Shaping a minibinder against a Pseudothermotoga MarR regulator

The binder covers a mostly helical surface of a MarR family transcriptional regulator from Pseudothermotoga, where exposed hydrophobic side chains lie among arginines and other charged residues. The target sequence may represent just one domain of the protein.

Target sequence: MKAREIMNKLFLIQKIHFRLLRKKLENLLVHPGQIPILMILSKKEGITQRQIAEKLDLRPATIAIMLRRMEKANLIYRVQDAKDRRVQRVFLSERGRELIDQIRQQLQDSEQKAFENFSQEELTMLNNLLDKMLNNLKNQLGGYNYDKDFCIS

Starting binder, 89 residues: NEGMQEVLADAEYLVEDAQSRYRRNGEEEADAKIVAKMEKKYKEVKKAVKAGDKKKLLKAFDELYSLYIELIMGEPDDYLQKNYPDILN

Computed backbone of the complex, before any changes:
Amino acid sequence: MKAREIMNKLFLIQKIHFRLLRKKLENLLVHPGQIPILMILSKKEGITQRQIAEKLDLRPATIAIMLRRMEKANLIYRVQDAKDRRVQRVFLSERGRELIDQIRQQLQDSEQKAFENFSQEELTMLNNLLDKMLNNLKNQLGGYNYDKDFCIS
Amino acid sequence: NEGMQEVLADAEYLVEDAQSRYRRNGEEEADAKIVAKMEKKYKEVKKAVKAGDKKKLLKAFDELYSLYIELIMGEPDDYLQKNYPDILN
Repeated sequence: MKAREIMNKLFLIQKIHFRLLRKKLENLLVHPGQIPILMILSKKEGITQRQIAEKLDLRPATIAIMLRRMEKANLIYRVQDAKDRRVQRVFLSERGRELIDQIRQQLQDSEQKAFENFSQEELTMLNNLLDKMLNNLKNQLGGYNYDKDFCIS
Repeated sequence: NEGMQEVLADAEYLVEDAQSRYRRNGEEEADAKIVAKMEKKYKEVKKAVKAGDKKKLLKAFDELYSLYIELIMGEPDDYLQKNYPDILN
């Protein structure tokens, strides 16, 4: 009984959290489809259009359309590769970097609000209890590498 | 003009790709609804190009594009959740 209630709260917490985040991103005039590409670029600039398409499992023509829109919005720019003129490498513009910083600030603010009025002792206890639950689930997977699969889109 | 024709070509590609995905992916009713809305917006794109109306063209294309993104990536909340660890790190 209690375990089911807790599981239902975890699902609801996740749903509400990301709906609030989406609303904040809409106020920044960020198109949601741009987020995955911005996150890839924040980790590695100069990545090729083909590599972006592979990471997102999308057709090259789809990525070309998405990148053209982001370039017109001055979020990225593209440079032809010096070694292979058929290759274009993608970089964040200054506005693109500023937008990523604003996105991260909105996420940080959202998390701070979610834990408003929690003491440090309560945060520590909650984290430890969630670790116990996570470890129980990981043990059922029999050595499955949780970190890899839940970080890959 | 040349810019409007590029937007028109992109709109055509997105609709054709969406229709192809719909057929390959088992013709789900939810996807059919999205594709039908995209076809309606594509008609608005063509009409705006014929009229030379850049403002209406860009608005119609933006709506078409958003429907396409929903089709291929799912709802915005879901893919924000998928990318959340990367956003923080």

Every structure and outcome here is a prediction, and none has been checked by experiment. Each design makes its swaps in the template, the best binder so far, and is compared with it.

1. Q: What does p.Tyr13Phe + p.Asp17Arg + p.Ser66Leu + p.Tyr79Met do?

A: Computed binding goes down, and the starting binder remains the template. In a different pose, binder Phe13 loses tyrosine's hydrogen bond to target Thr62, and Arg17 pairs with target Asp57 instead of Arg59. Leu66 trades a hydrogen bond to target His31 for packing on Arg22 and Pro32, while Met79 gives up the contacts around target Gly33. No swap can be blamed alone.

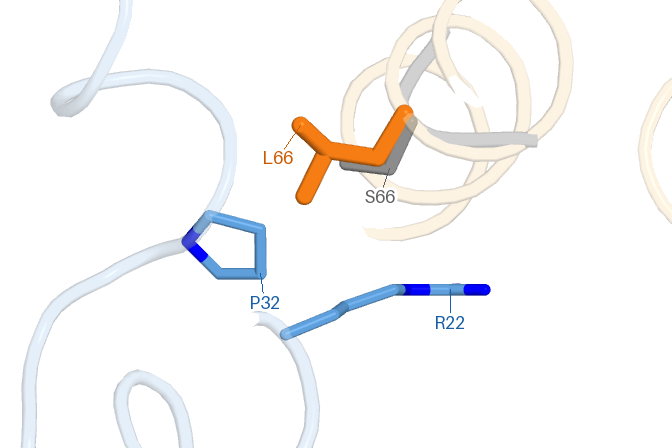
An overlay shows p.Ser66Leu near target Arg22 and Pro32, with the old side chain gray, the new one orange and target residues blue. Only one of the repeated predictions is pictured each time, with dashes for its possible hydrogen bonds; the text goes by what most predictions agree on, which may be fewer bonds.

2. Q: How does p.Phe61Lys + p.Tyr65Glu + p.Asp77Tyr + p.Asp86Trp fare?

A: The modelled interaction gets much weaker, so the template stays. Binder Lys61 replaces a ring resting on target Arg69 with a positive charge near Arg68, which probably repels it. Tyr77 and Trp86 find packing but surrender salt bridges to target Arg19, Arg22 and Lys43. As the pose shifts, binder Glu65 pairs with target Arg68 and Arg69, but binder Glu6 loses its salt bridges.

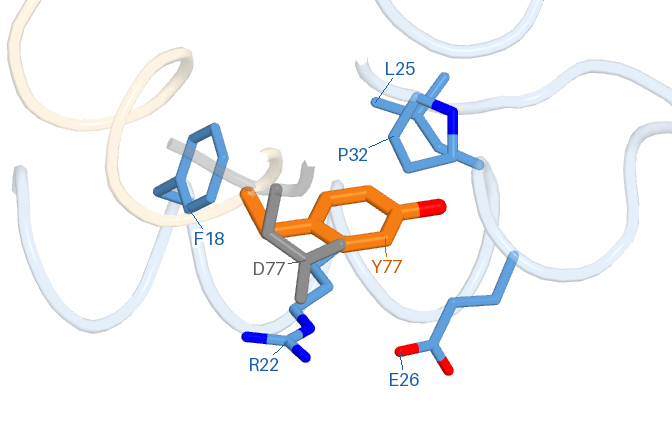
An overlay shows p.Asp77Tyr with target Phe18, Arg22, Leu25, Glu26 and Pro32.

3. Q: What follows from p.Asp10Asn + p.Ser66Leu?

A: Computed binding drops steeply, and neither swap is kept. Asn10 removes the charge that paired with target Arg68, and Leu66 removes the hydroxyl that bonded to target His31. The variant cannot be placed reliably, so there are no new contacts to explain the drop.

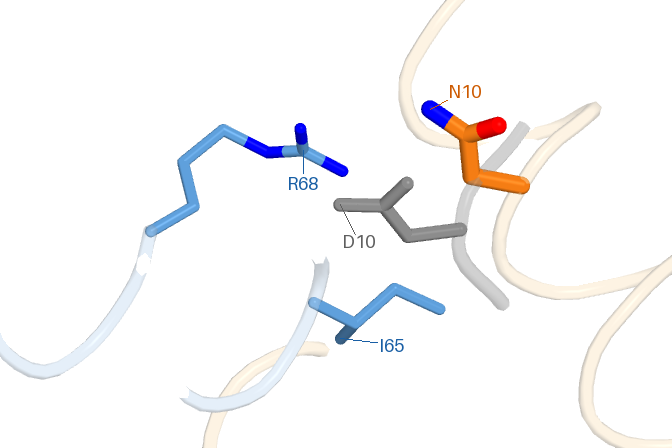
Superimposed on the template's pose, p.Asp10Asn appears with target Ile65 and Arg68.

4. Q: What comes of p.Phe61Ile + p.Ile69His + p.Asp77Arg + p.Gln81Glu?

A: The modelled interaction is far weaker, leaving the template unchanged. The pose is uncertain, so only the old contacts offer clues. Binder Arg77 puts positive charge where an acid met target Arg19 and Arg22, and His69 brings polarity where isoleucine lay against target His31 and Met66. Either could be costly.

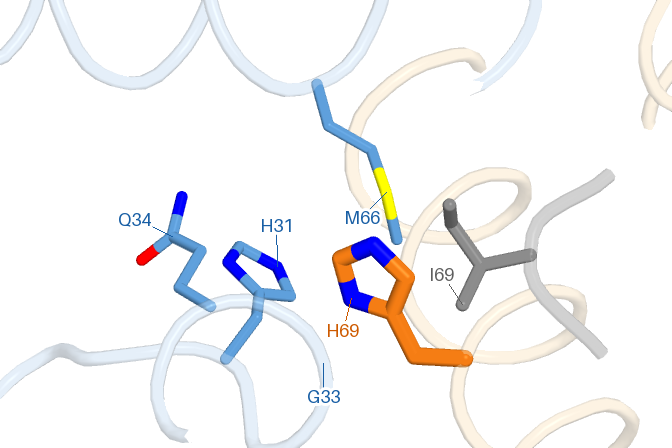
The swap p.Ile69His is shown with target His31, Gly33, Gln34 and Met66.

5. Q: Where does p.Asp10Gln + p.Asp17Gln lead?

A: Computed binding goes down a long way, and the design is dropped. These neutral amides give up salt bridges to target Arg68 and Arg59. Binder Gln10 gains a hydrogen bond to target Thr62, but the pose moves and binder Glu6 also loses its charge partners. Helix 1 may depend on keeping some of this pairing.

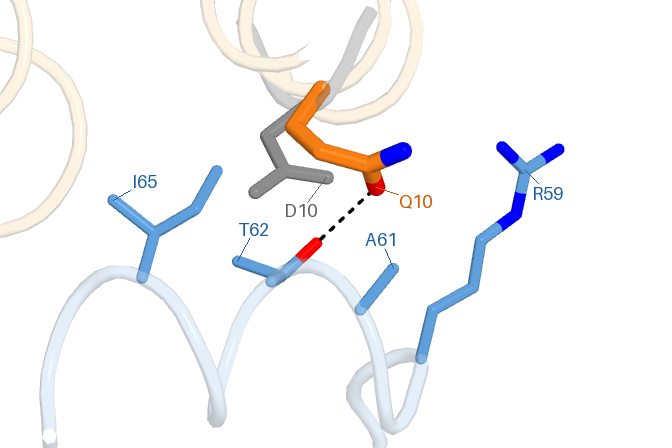
An overlay shows p.Asp10Gln with target Arg59, Ala61, Thr62 and Ile65.

6. Q: What happens with p.Tyr65Asp + p.Pro76Asp + p.Tyr79Phe + p.Ile87Gly?

A: A much weaker modelled interaction leaves the template in place. Binder Asp65 forms a salt bridge with target Arg69 but no longer covers Met66. Binder positions 76, 79 and 87 all lose steady contact, including isoleucine's packing on target Ile35, Met39 and Leu107. The added charge pair apparently cannot repay so much lost hydrophobic contact.

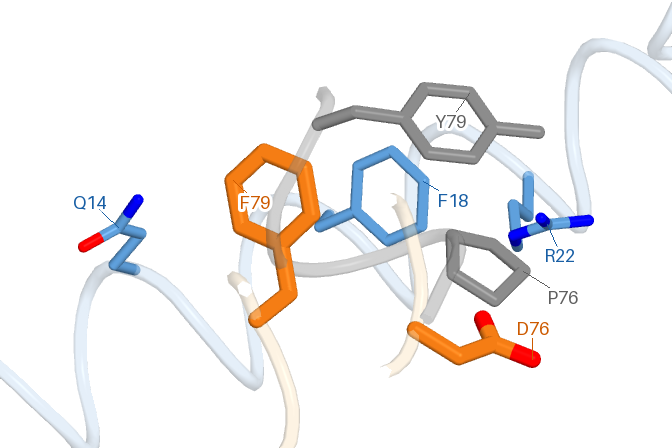
An overlay shows p.Tyr79Phe and p.Pro76Asp with target Gln14, Phe18 and Arg22.

7. Q: What does p.Tyr13Phe + p.Met73Phe + p.Asp77Glu + p.Tyr79Phe do?

A: Computed binding goes up, and this design becomes the template. Where methionine only grazed the target, binder Phe73 rests on target Pro36, Leu56, Met66 and Ile152. The longer Glu77 keeps a salt bridge to target Arg22 while lying along Phe18 and Arg19. Phe13 and Phe79 lose their hydrogen bonds, but the former packs on target Arg59, Ala61 and Thr62, the latter on Ile35 and Pro36. Binder Glu16 also gains a salt bridge to target Arg59. Fuller packing is a plausible cause, though the credit belongs to the set.

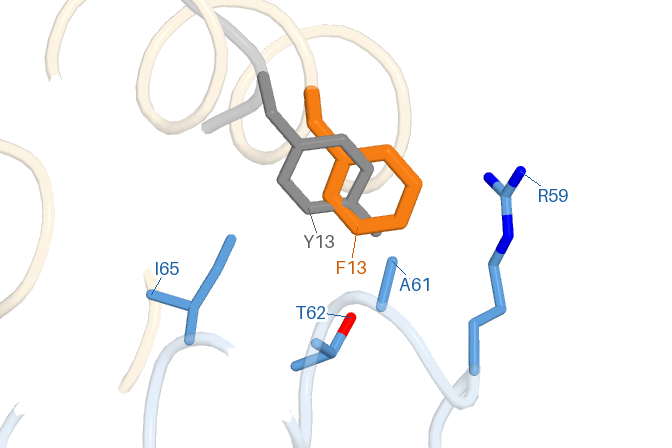
The swap p.Tyr13Phe is shown with target Arg59, Ala61, Thr62 and Ile65.

8. Q: How does p.Phe13Leu + p.Phe61Leu + p.Tyr65Trp + p.Phe73Leu compare?

A: The modelled interaction weakens greatly, and the template is retained. Binder Leu13 moves off target Arg59, while Leu61 and Leu73 only brush target Arg69 and Pro36, respectively. The bulkier Trp65 leaves target His31 and Arg69 and reaches Thr62. All the replacements are largely hydrophobic, which suggests that shape and reach matter too.

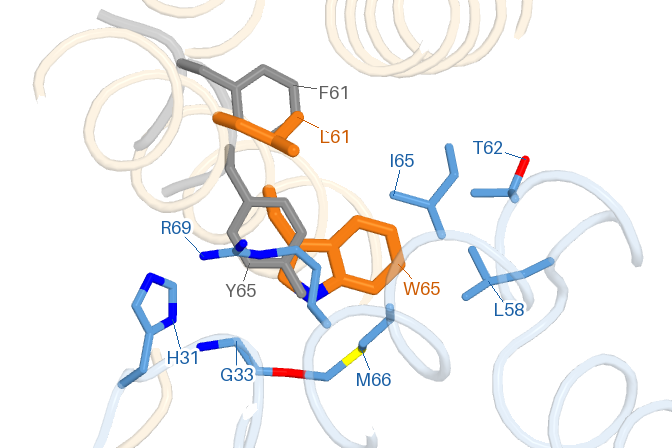
The swaps p.Tyr65Trp and p.Phe61Leu are shown with target His31, Thr62, Ile65, Met66 and Arg69.

9. Q: What follows from p.Asp10Asn + p.Pro76Leu?

A: The modelled interaction gets stronger, and both swaps enter the template. Binder Leu76 keeps proline's contacts with target Arg22 and Pro32 and extends to Leu25, a natural hydrophobic partner. Asn10 still lies against target Ile65, without the salt bridge to Arg68. That salt bridge seems dispensable here, which casts suspicion on p.Ser66Leu in design 3, although the template differed.

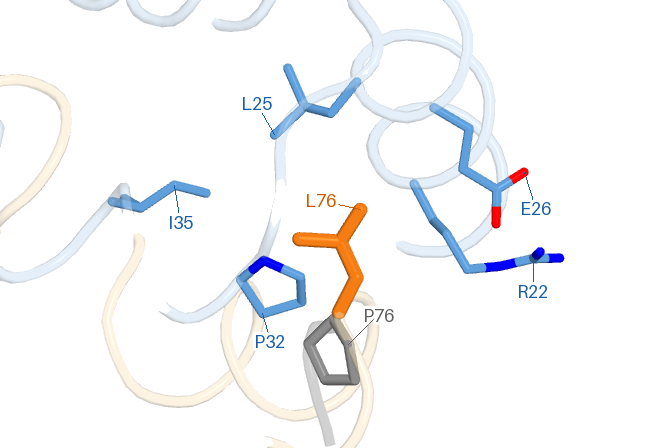
The swap p.Pro76Leu is shown with target Arg22, Leu25, Glu26, Pro32 and Ile35.

10. Q: What comes of p.Glu6Tyr + p.Phe13Met + p.Tyr65Arg + p.Phe79Gly?

A: Computed binding falls sharply, and nothing is carried forward. With no dependable pose, the reasons are conjecture. Binder Tyr6 lacks the charge to pair with target Arg68, Arg65 may repel target Arg69, and Gly79 has no side chain to cover target Ile35 and Pro36.

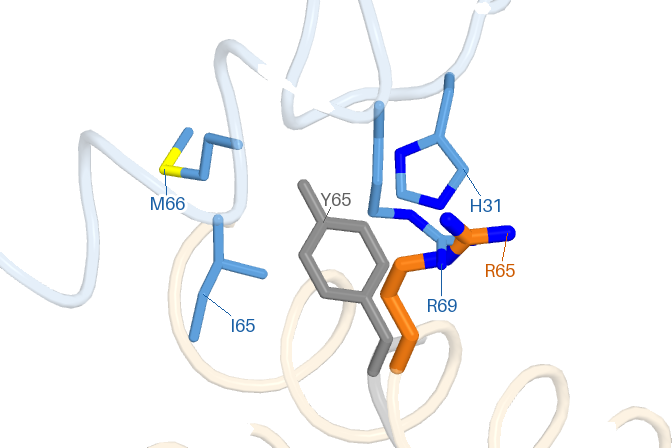
Superimposed on the template's pose, p.Tyr65Arg appears with target His31, Ile65, Met66 and Arg69.

11. Q: Where does p.Leu14Gln + p.Arg24Lys lead?

A: The modelled interaction becomes much weaker, so the template stands. Binder Lys24 gains a salt bridge to target Asp57 where arginine had no lasting contact. The polar Gln14, however, loses leucine's packing on target Ile65, which looks the likelier cause.

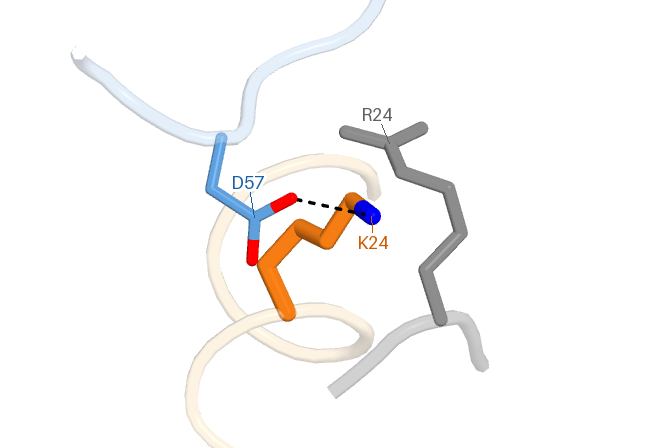
An overlay shows p.Arg24Lys with target Asp57.

12. Q: What happens with p.Ile72Val + p.Glu77Asp + p.Leu80Pro + p.Leu88Val?

A: Computed binding goes far down, and these swaps are discarded. Binder Pro80 loses leucine's contacts with target Phe18, Leu21, Arg22 and Leu25, and may distort helix 4 because proline cannot donate a backbone hydrogen bond. In the shifted pose, the shorter Asp77 holds only target Arg19, and Val88 no longer reaches target Leu107.

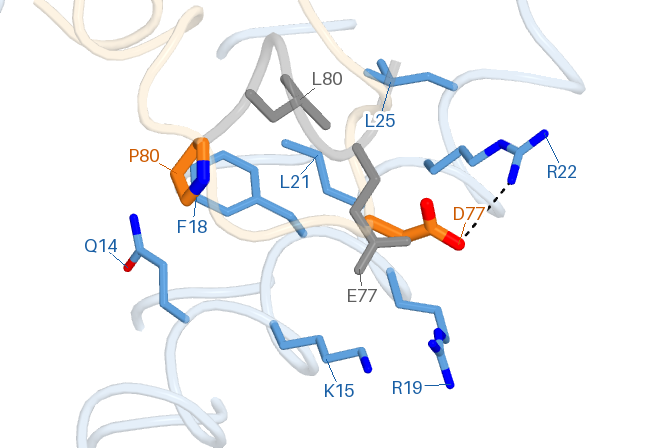
The swaps p.Glu77Asp and p.Leu80Pro are shown with target Phe18, Arg19, Leu21, Arg22 and Leu25.

13. Q: What does p.Glu44Ala + p.Glu75Thr do?

A: Computed binding holds about level, and the template is unchanged. Neither binder glutamate, in helix 2 or in the loop before helix 4, had a steady target contact. Ala44 has none either, and Thr75 only skims target Pro32, so the interface probably notices little.

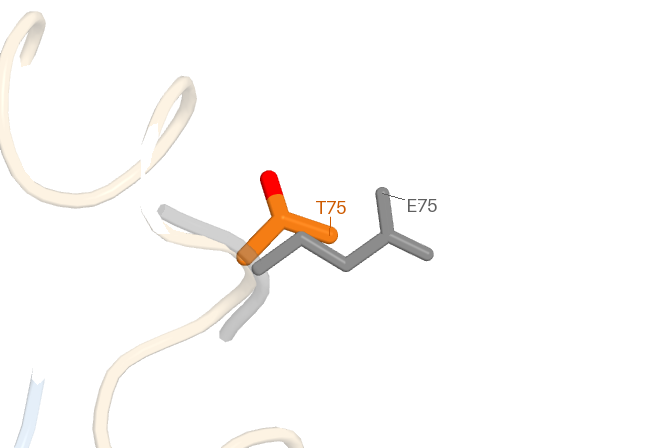
The swap p.Glu75Thr is shown with no target residue close enough to draw.

14. Q: How does p.Asn1Ser + p.Leu14Gln fare?

A: The modelled interaction is far weaker, and the template stays. No trustworthy pose emerges. Binder Asn1 had no steady target contact, so this result and design 11 both point toward the loss of Leu14, which lies against target Ile65, though that swap is never tested alone.

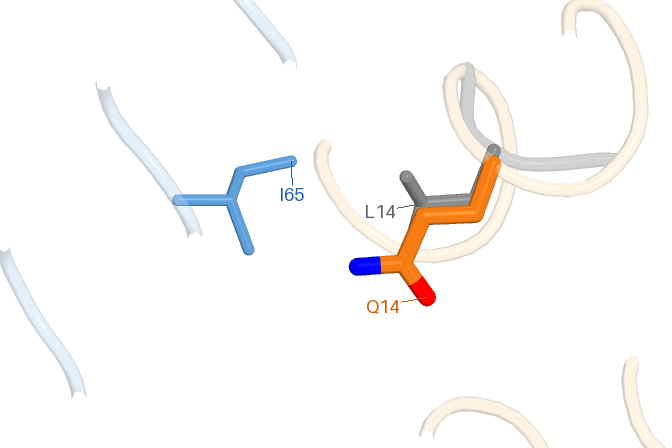
Superimposed on the template's pose, p.Leu14Gln appears with target Ile65.

15. Q: What follows from p.Glu16Asn + p.Gln81Glu + p.Tyr84Trp + p.Leu88Gln?

A: Computed binding goes down, and the template is kept. Binder Asn16 loses the salt bridge to target Arg59, and Trp84 loses tyrosine's hydrogen bond to target Glu111 and its packing on His17. Gln88 bonds to target Glu111 but leaves Leu107, while Glu81 pairs with target Lys15. The new polar contacts apparently fall short of replacing the old fit.

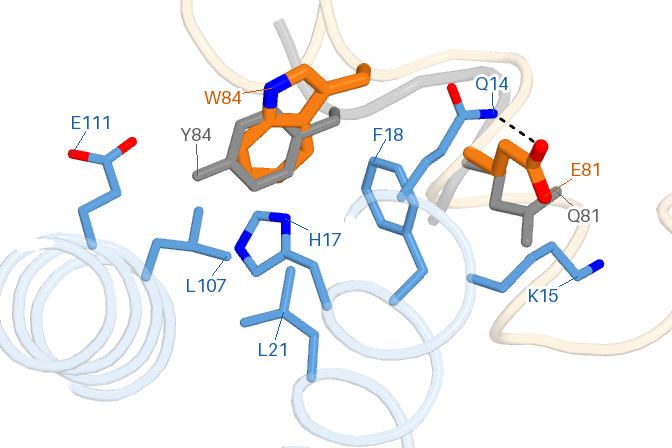
The swaps p.Tyr84Trp and p.Gln81Glu are shown with target Gln14, Lys15, His17, Phe18, Leu107 and Glu111.

The best binder overall is design 9, carrying p.Asp10Asn + p.Tyr13Phe + p.Met73Phe + p.Pro76Leu + p.Asp77Glu + p.Tyr79Phe. Its computed binding is far stronger than the starting binder's, and its interface is predicted with confidence.

Final binder: NEGMQEVLANAEFLVEDAQSRYRRNGEEEADAKIVAKMEKKYKEVKKAVKAGDKKKLLKAFDELYSLYIELIFGELEDFLQKNYPDILN

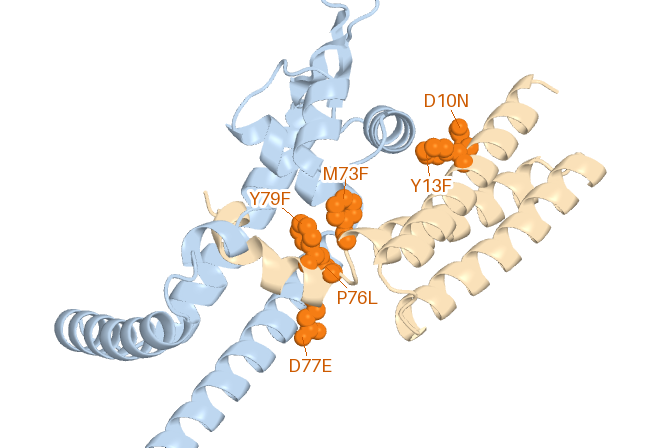
The whole final complex is shown with the target pale blue, the binder pale orange and side chains that differ from the start as orange spheres.

The predictions favor well-fitted hydrophobic side chains along three binder helices, though grouped swaps leave each position's share uncertain. In helix 1, binder Phe13 covers target Arg59, Ala61 and Thr62, and Leu14 meets target Ile65. In helix 3, binder Tyr65, Ile69 and Phe73 gather around target Met66. In helix 4, binder Leu76 and Leu80 pack on target Arg22 and Leu25, Phe79 on Ile35 and Pro36, and Ile87 and Leu88 on Leu107. Binder Tyr84 offers a ring to target Phe18 and a hydroxyl to Glu111.

The models also favor acids facing the target's arginines: binder Glu6 for Arg68, Glu16 and Asp17 for Arg59, Asp62 for Arg69, and Glu77 for Arg19 and Arg22. A neutral asparagine is acceptable at binder position 10.

They disfavor designs with positive charges at binder positions 61, 65 or 77, glutamine at 14, leucine at 66, proline at 80, or glycine at 79 or 87, and designs that gain a salt bridge at the expense of hydrophobic packing.